Designing an antibody against Antitoxin

The target is Antitoxin: MEKPEVLWTRIEVNPRIMLGKPVIRGTRIPVELILRKLSEGATEEMLLEAYPHLTREDIRAALAFAAALLANEESLTL

The starting antibody Fv, numbered sequentially along each chain: VH: QVQLQESGPGLVKPSETLSVTCTVSGGSISGHDDDWGWIRQPPGKGLEWIGSIFFLRDISYNPSLKSRVTISVDTSKNQFSLKLSSVTAADTAVYYCARTSEVLVESGGSSSLEKVAHWGQGTLVTVSS VL: DIQMTQSPSTLSASVGDSVTITCRASQSINRVLAWYQQKPGKAPKLLIYKASRLASGVPSRFSGSGSGTEFTLTISSLQPDDFATYYCQQDFDTPYTFGQGTKLEIK

Modelled complex:
């Protein structure tokens, strides 16, 4: 599992790209797109083939970013 | 089945603005994973990419046209549009809209992301006095 | 910008022949290369994506290969329906660019 500081170098929030939504640095690929494809059943290898500018570390950074966001939310009572 | 149809005035005067609209049916333009693009082809010549809307929000234009081109989307009408200002005879072309996407396909216990491309039939826009 | 150069510009062949069309990128595009077929008065149709993957519904006599800067489209056992113009396209980096086209004519 990569360290938090490595994750931040891979995720960018730039107002000029996707109106400030998180993207993979150096691309226009949204973090949410990566998460959505994974939730639909895509594998890491399928994403690397479909999105040639991604690295395996970028996909892992997207997952870690989402986990960090969830860790900062209040617990849900279900 | 997703279908795309271009529409707009077929004749435009020099120095005016060319406008083409792409209407999408059999699917929704609101998909976050799709690319929506404009491509043109002068009669008897090759294909030129004009610009695309990536993931519904990020718009990129061909630098050769960037100062004159605007692409916009109207999700309520399921349409996206091209405007090209200050046209000349060199802008006479068939204008195509296109959708591309990566779709998860499962077959025989395995799966892959496949590229799907849908093009409209094209509309000729002539720039003439 | 990435320039795409196709060769030959025109190719004459007979039904049953096998033909190869080549496409060169001015810089590496990895495997992010598509092949399109276009018939007169029609929109281009996707044949091959990611250099070698067949699009849905495309006959297996179409095949693609290559990576980096050099790519080929091979059509084996030509059918009458295959006489058309073929374009390569890179969608690796914007601006997306097409080759100038190869017209495949019946001998």
């Amino acid at each position: 599992m990569e360290k938090p500081e490595v994750l931040w170098t891979r995720i960018e929030v730039n107002p000029r790209i996707m109106l400030g939504k998180p993207v993979i640095r150096g691309t226009r690929i949204p973090v949410e797109l990566i998460l959505r494809k994974l939730s639909e059943g895509a594998t890491e290898e399928m994403l690397l083939e479909a999105y040639p500018h991604l690295t395996r570390e970028d996909i892992r950074a997207a997952l870690a970013f989402a986990a960090a966001l969830l860790a900062n939310e209040e617990s849900l009572t279900l | 089945q997703v279908q795309l149809q271009e529409s707009g005035p077929g004749l435009v005067k020099p120095s005016e603005t060319l406008s083409v609209t792409c209407t999408v049916s059999g699917g929704s333009i609101s998909g976050h994973d799709d690319d929506w693009g404009w491509i043109r082809q002068p009669p008897g010549k090759g294909l030129e990419w004009i610009g695309s809307i990536f993931f519904l929000r990020d718009i990129s234009y061909n630098p050769s046209l960037k100062s004159r081109v605007t692409i916009s989307v109207d999700t309520s009408k399921n349409q996206f549009s091209l405007k090209l200002s200050s046209v000349t005879a060199a802008d006479t072309a068939v204008y195509y809209c296109a959708r591309t996407s990566e779709v998860l396909v499962e077959s025989g216990g395995s799966s892959s992301l496949e590229k799907v491309a849908h093009w409209g039939q094209g509309t000729l826009v002539t720039v003439s006095s | 910008d990435i320039q795409m150069t196709q060769s030959p510009s025109t190719l004459s062949a007979s039904v049953g022949d096998s033909v190869t069309i080549t496409c060169r990128a001015s810089q590496s595009i990895n495997r992010v290369l598509a092949w399109y077929q276009q018939k007169p008065g029609k929109a281009p149709k996707l044949l091959i994506y990611k250099a070698s993957r067949l699009a849905s519904g495309v006959p297996s006599r179409f095949s693609g290969s290559g990576s980096g800067t050099e790519f080929t489209l091979t059509i084996s056992s030509l059918q009458p329906d295959d006489f058309a113009t073929y374009y390569c396209q890179q969608d690796f980096d914007t601006p997306y660019t097409f080759g100038q086209g190869t017209k495949l004519e019946i001998k």

All structures and outcomes here are computed predictions, untested by experiment.

1. Problem: Heavy-chain Arg57 (CDR-H2) touches the target's Met18 and Leu19 near Lys21, and Leu104 (CDR-H3) touches target Glu40, Gly41 and Ala42. Do glutamine in place of Arg57 and methionine in place of Leu104 leave predicted binding intact? Solution: Yes, and they improve it, making this the working design. Met104 reaches target Met46, while Gln57 probably relieves repulsion from Lys21. Either could be responsible.

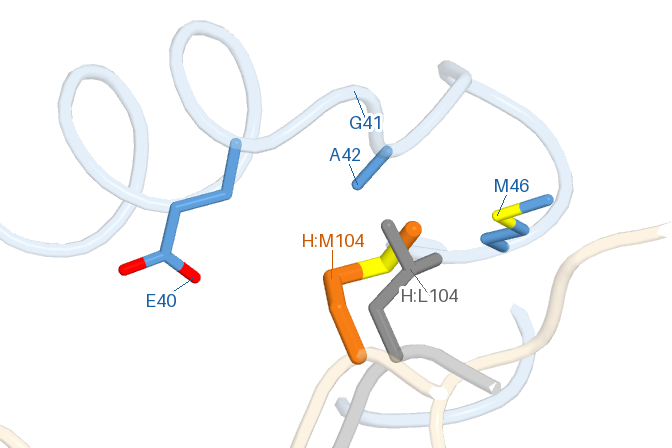
Methionine in place of heavy-chain Leu104, with the old side chain gray, the new orange, and target Glu40, Gly41, Ala42 and Met46 blue. Only one of the repeated predictions is pictured each time, with dashes for its possible hydrogen bonds; only those that persist from model to model count as bonds in the text.

2. Problem: Heavy-chain Asp33 (CDR-H1) pairs with target Arg36, Phe54 (CDR-H2) meets target Arg28, and Ser111 and Ser112 (CDR-H3) graze target Met46. Are leucines in place of Asp33 and Phe54, tyrosine in place of Ser111 and lysine in place of Ser112 expected to enhance or reduce affinity? Solution: Expected to reduce it sharply, so they are dropped. No reliable complex emerges. Losing Asp33's salt bridge is one possible cause.

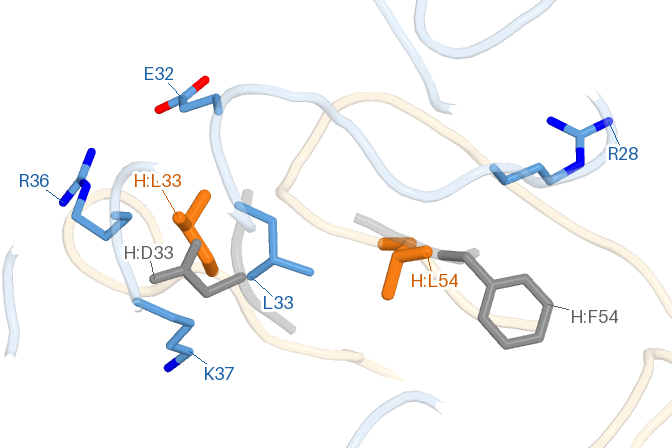
Leucines in place of heavy-chain Asp33 and Phe54, with target Arg28, Leu33, Arg36 and Lys37.

3. Problem: How does isoleucine in place of heavy-chain Phe54, which lies against target Arg28, alter recognition? Solution: Predicted recognition is about unchanged, and Phe54 stays. Isoleucine makes no lasting contact while nearby residues gain some, suggesting the ring is dispensable.

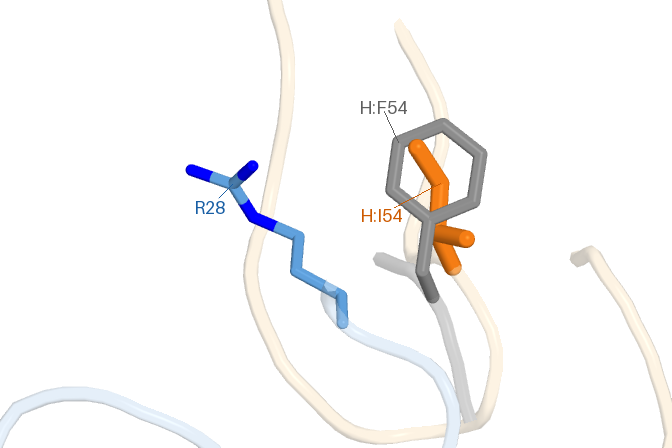
Isoleucine in place of heavy-chain Phe54, with target Arg28.

4. Problem: Light-chain Lys50 (CDR-L2) rests on target Ala50. Does arginine in place of Lys50 leave predicted binding intact? Solution: Yes, and it improves it, so the working design takes it. Arginine keeps Ala50 and adds a salt bridge to target Glu49, probably because its broad, longer-reaching tip meets the carboxylate more easily.

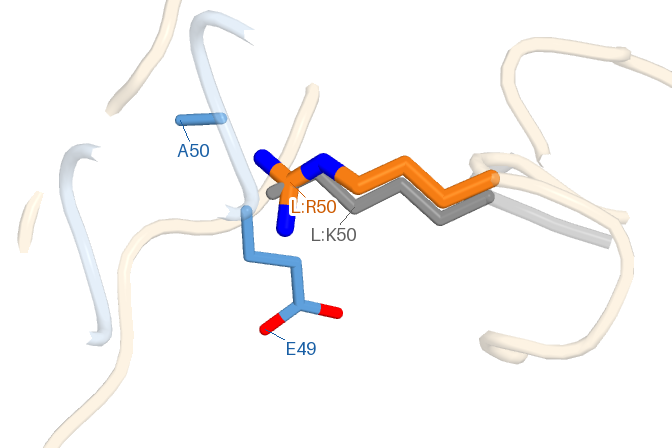
Arginine in place of light-chain Lys50, with target Glu49 and Ala50.

5. Problem: Heavy-chain Ser60 (CDR-H2) and Ser111 skim target Arg28 and Met46 respectively, while Ser110 has no regular partner. Light-chain Phe92 (CDR-L3) covers target Pro52 and His53. Are glutamine in place of Ser60, lysines in place of Ser110 and Ser111, and tryptophan in place of Phe92 expected to enhance or reduce affinity? Solution: Expected to enhance it, and all are kept. Lys111 settles against Met46, Trp92 preserves a backbone hydrogen bond to His53, and light-chain Arg31 gains hydrogen bonds to the backbone of target Leu48 and Glu49. Fuller packing may help, but no mutation is isolated.

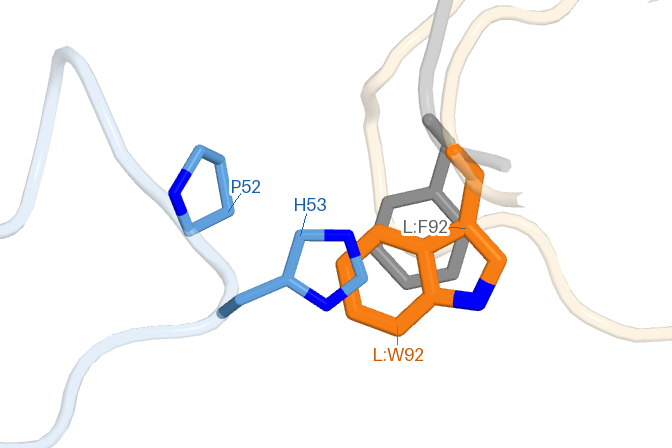
Tryptophan in place of light-chain Phe92, with target Pro52 and His53.

6. Problem: Heavy-chain Trp36 (CDR-H1) makes no stable target contact, Phe55 (CDR-H2) touches target Pro30 and Leu33, and Met104 spans target Glu40 to Ala42 and Met46. How do leucines in place of Trp36 and Phe55, with tryptophan in place of Met104, alter recognition? Solution: Predicted recognition improves, and all join the working design. Leu55 sits on target Met18 and Pro30. Trp104 hydrogen-bonds to Glu40 while covering Ala42 and Met46, and Lys111 shifts to Glu40's backbone. The indole plausibly suits this partly polar patch, though the credit cannot be divided.

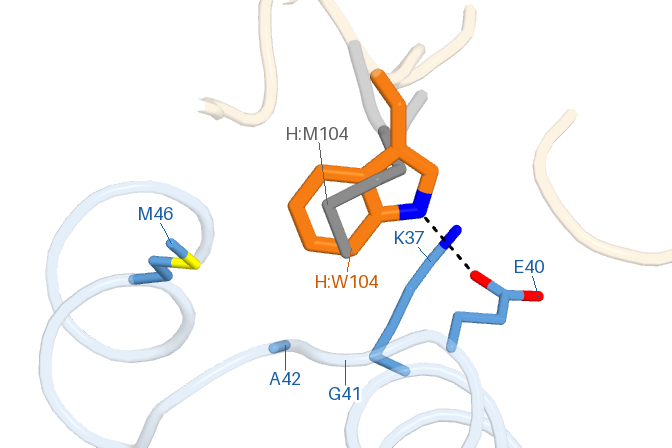
Tryptophan in place of heavy-chain Met104, with target Glu40, Ala42 and Met46.

7. Problem: Heavy-chain Leu55 touches target Met18 and Pro30, Gln57 now hydrogen-bonds to target Lys21, and light-chain Arg50 pairs with target Glu49. Do isoleucine in place of Leu55, tryptophan in place of Gln57 and alanine in place of Arg50 leave predicted binding intact? Solution: No, they impair it severely and are discarded. Ile55 trades Met18 for target Leu33, Trp57 finds no partner, and Ala50 touches only target Pro52. Light-chain Arg31 also releases Glu49. The lost polar bonds probably contribute.

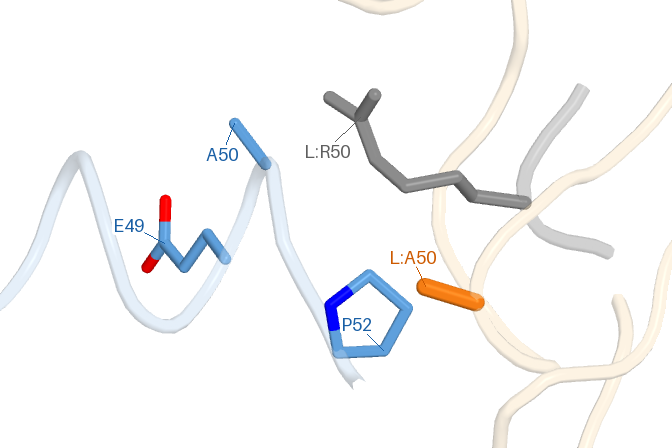
Alanine in place of light-chain Arg50, with target Glu49, Ala50 and Pro52.

8. Problem: Heavy-chain Asp33 now pairs with target Lys37, and Leu113 (CDR-H3) touches target Ala50. Light-chain Arg31 (CDR-L1) pairs with target Glu49, and Asp91 (CDR-L3) brushes target His53. Are arginine in place of Asp33, glutamate in place of Leu113, and asparagines in place of Arg31 and Asp91 expected to enhance or reduce affinity? Solution: Expected to reduce it greatly, and none is kept. The complex cannot be modelled with confidence. Removing salt bridges and putting a positive charge near Lys37 are plausible causes.

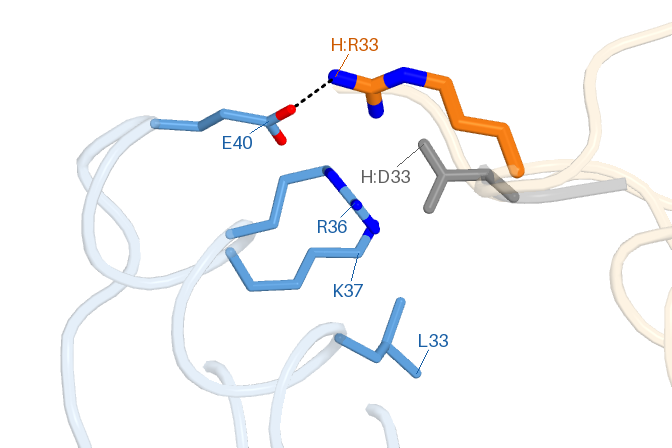
Arginine in place of heavy-chain Asp33, with target Arg36, Lys37 and Glu40.

9. Problem: How does serine in place of light-chain Val32 (CDR-L1), which rests against target Pro52, alter recognition? Solution: Predicted recognition is essentially unchanged, and valine stays. Serine only grazes Pro52, but light-chain Asn30 gains contact there, perhaps compensating.

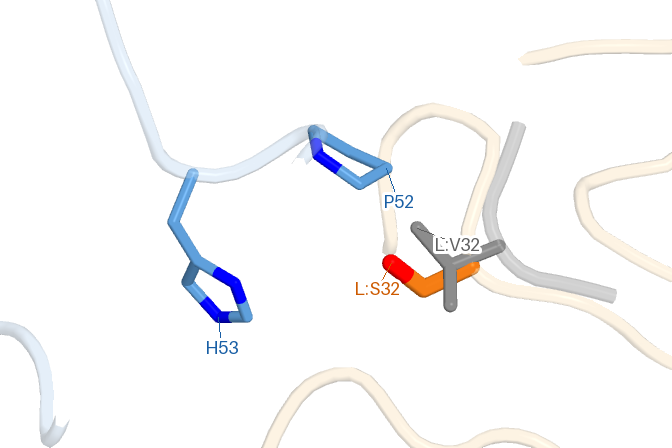
Serine in place of light-chain Val32, with target Pro52 and His53.

10. Problem: Heavy-chain Asp58 (CDR-H2) touches target Met18 and forms a salt bridge with target Arg28. Does phenylalanine in place of Asp58 leave predicted binding intact? Solution: No, it impairs it badly, so Asp58 stays. The ring contacts target Met18, Val23 and Pro30, and heavy-chain Asp35 takes up Arg28. Apparently neither makes up for the original charge pair.

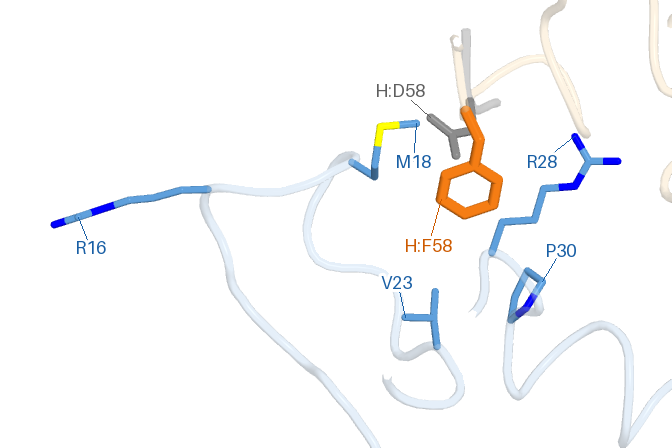
Phenylalanine in place of heavy-chain Asp58, with target Met18, Val23, Arg28 and Pro30.

11. Problem: Heavy-chain Phe54 skims target Met18, and Asp58 holds target Arg28. Light-chain Asn30 (CDR-L1) brushes target Pro52, and Arg53 (CDR-L2) pairs with target Glu49. Are valines in place of Phe54 and Asp58, tryptophan in place of Asn30 and lysine in place of Arg53 expected to enhance or reduce affinity? Solution: Expected to reduce it steeply, and the mutant is set aside. No dependable binding arrangement appears. Given the previous mutant, losing Asp58 is the leading suspect.

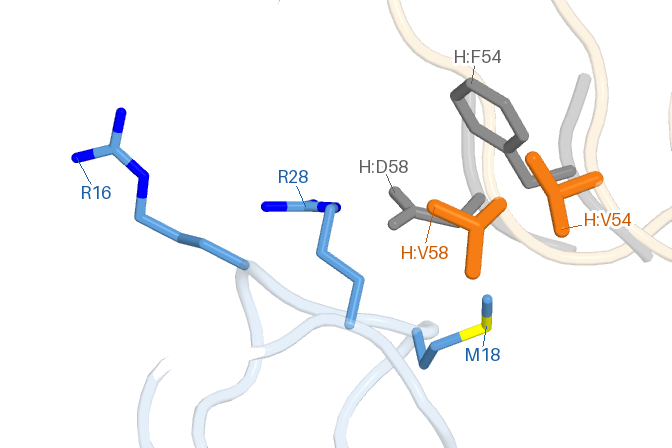
Valines in place of heavy-chain Asp58 and Phe54, overlaid on the working design's pose, with target Arg16, Met18 and Arg28.

12. Problem: Heavy-chain Val116 (CDR-H3) has no persistent target contact. How does threonine in place of Val116 alter recognition? Solution: Predicted recognition improves, and threonine is carried forward. It too stays off the target. Elsewhere, heavy-chain Leu55 gains target Leu33, and Asp33 no longer lies near the like-charged target Glu40. The mutated residue's own contacts do not explain the gain.

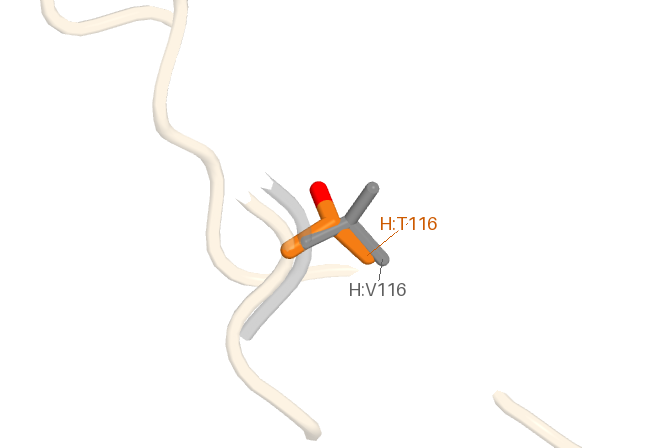
Threonine in place of heavy-chain Val116, with no target residue near enough to draw.

13. Problem: Heavy-chain Gln57, Gln60 and Lys111 hydrogen-bond to the target's Lys21, Arg28 and Glu40 backbone respectively, and light-chain Trp92 covers target Pro52 and His53. Do valine in place of Gln57, tyrosine in place of Gln60, proline in place of Lys111 and tyrosine in place of Trp92 leave predicted binding intact? Solution: No, they impair it heavily and are left behind. No trustworthy complex results. Valine and proline lack hydrogen-bonding side chains, which may matter, but the cause is unresolved.

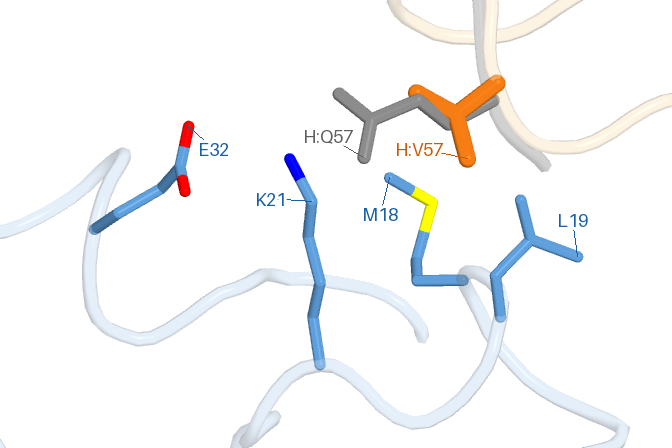
Valine in place of heavy-chain Gln57, with target Met18, Leu19 and Lys21.

14. Problem: Heavy-chain Asp58 pairs with target Arg28 and now hydrogen-bonds to target Met18's backbone. Is arginine in place of Asp58 expected to enhance or reduce affinity? Solution: Expected to reduce it drastically, so aspartate remains. The antibody has no convincing placement, probably because attraction to Arg28 becomes repulsion.

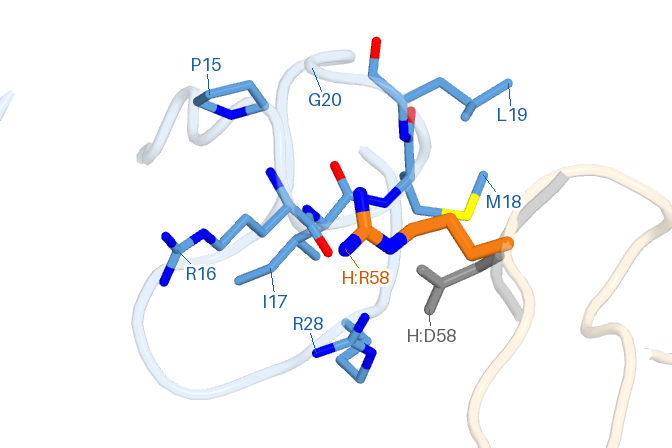
Arginine in place of heavy-chain Asp58, overlaid on the working design's pose, with target Arg16, Met18 and Arg28.

15. Problem: Heavy-chain Trp104 hydrogen-bonds to target Glu40 and covers Ala42 and Met46. How does tyrosine in place of Trp104 alter recognition? Solution: Predicted recognition worsens, and tryptophan stays. Tyrosine touches target Gly41, Ala42 and Met46 but loses Glu40, suggesting that the indole places its hydrogen-bond donor better.

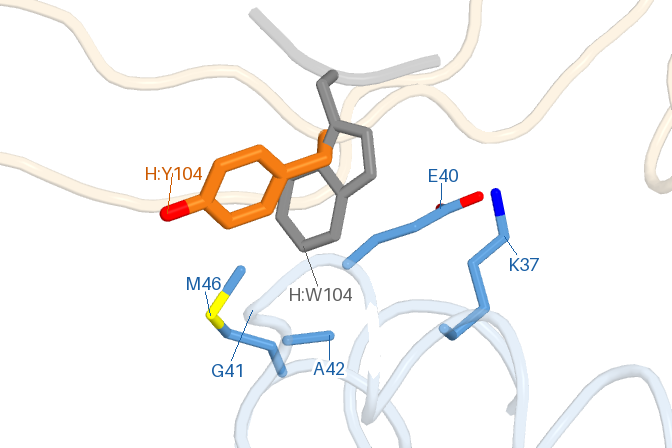
Tyrosine in place of heavy-chain Trp104, with target Glu40, Gly41, Ala42 and Met46.

16. Problem: Heavy-chain Phe54 lightly touches target Met18, Arg28, Pro30 and Leu33. Does tyrosine in place of Phe54 leave predicted binding intact? Solution: Yes, essentially untouched, and the working design stands. Tyrosine rests on Met18 without adding a hydrogen bond, again suggesting a tolerant position.

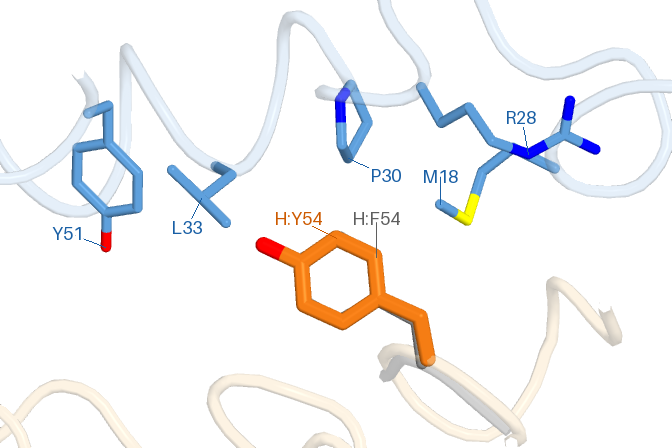
Tyrosine in place of heavy-chain Phe54, with target Met18, Arg28, Pro30 and Leu33.

The best design is mutant 12, predicted to bind far better than the start: VH: QVQLQESGPGLVKPSETLSVTCTVSGGSISGHDDDLGWIRQPPGKGLEWIGSIFLLQDIQYNPSLKSRVTISVDTSKNQFSLKLSSVTAADTAVYYCARTSEVWVESGGKKSLEKTAHWGQGTLVTVSS VL: DIQMTQSPSTLSASVGDSVTITCRASQSINRVLAWYQQKPGKAPKLLIYRASRLASGVPSRFSGSGSGTEFTLTISSLQPDDFATYYCQQDWDTPYTFGQGTKLEIK

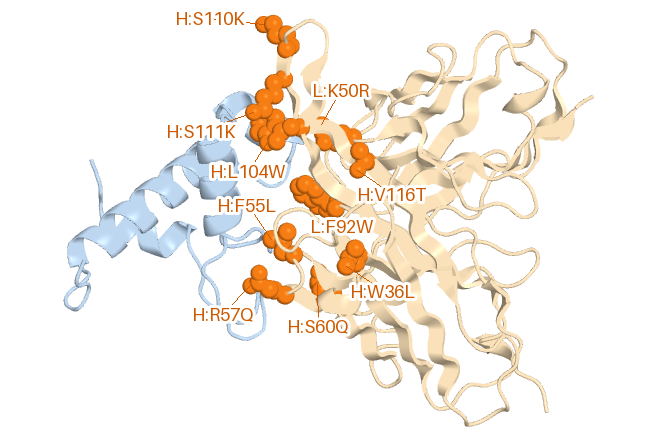
The final complex, with the target pale blue, the antibody pale orange and the changed side chains as orange spheres.

The predictions favor charge pairing backed by close packing. The clearest single-mutation evidence supports heavy-chain Asp58 facing target Arg28, light-chain Arg50 facing target Glu49, and heavy-chain Trp104 bonding to target Glu40 while covering Ala42 and Met46. Heavy-chain Thr116 also helps, apparently indirectly.

Less directly, they favor an acid at heavy-chain 33 for target Lys37, glutamines at heavy-chain 57 and 60 for target Lys21 and Arg28, and leucine at heavy-chain 55 against target Met18, Pro30 and Leu33. On the light chain, arginines at 31 and 53 also meet target Glu49, and an aromatic at 92 covers target Pro52 and His53. Heavy-chain 54 and light-chain 32 tolerate the single substitutions tried. The predictions argue against a hydrophobic or positive side chain at heavy-chain 58, tyrosine in place of Trp104, and removing several polar contacts at once.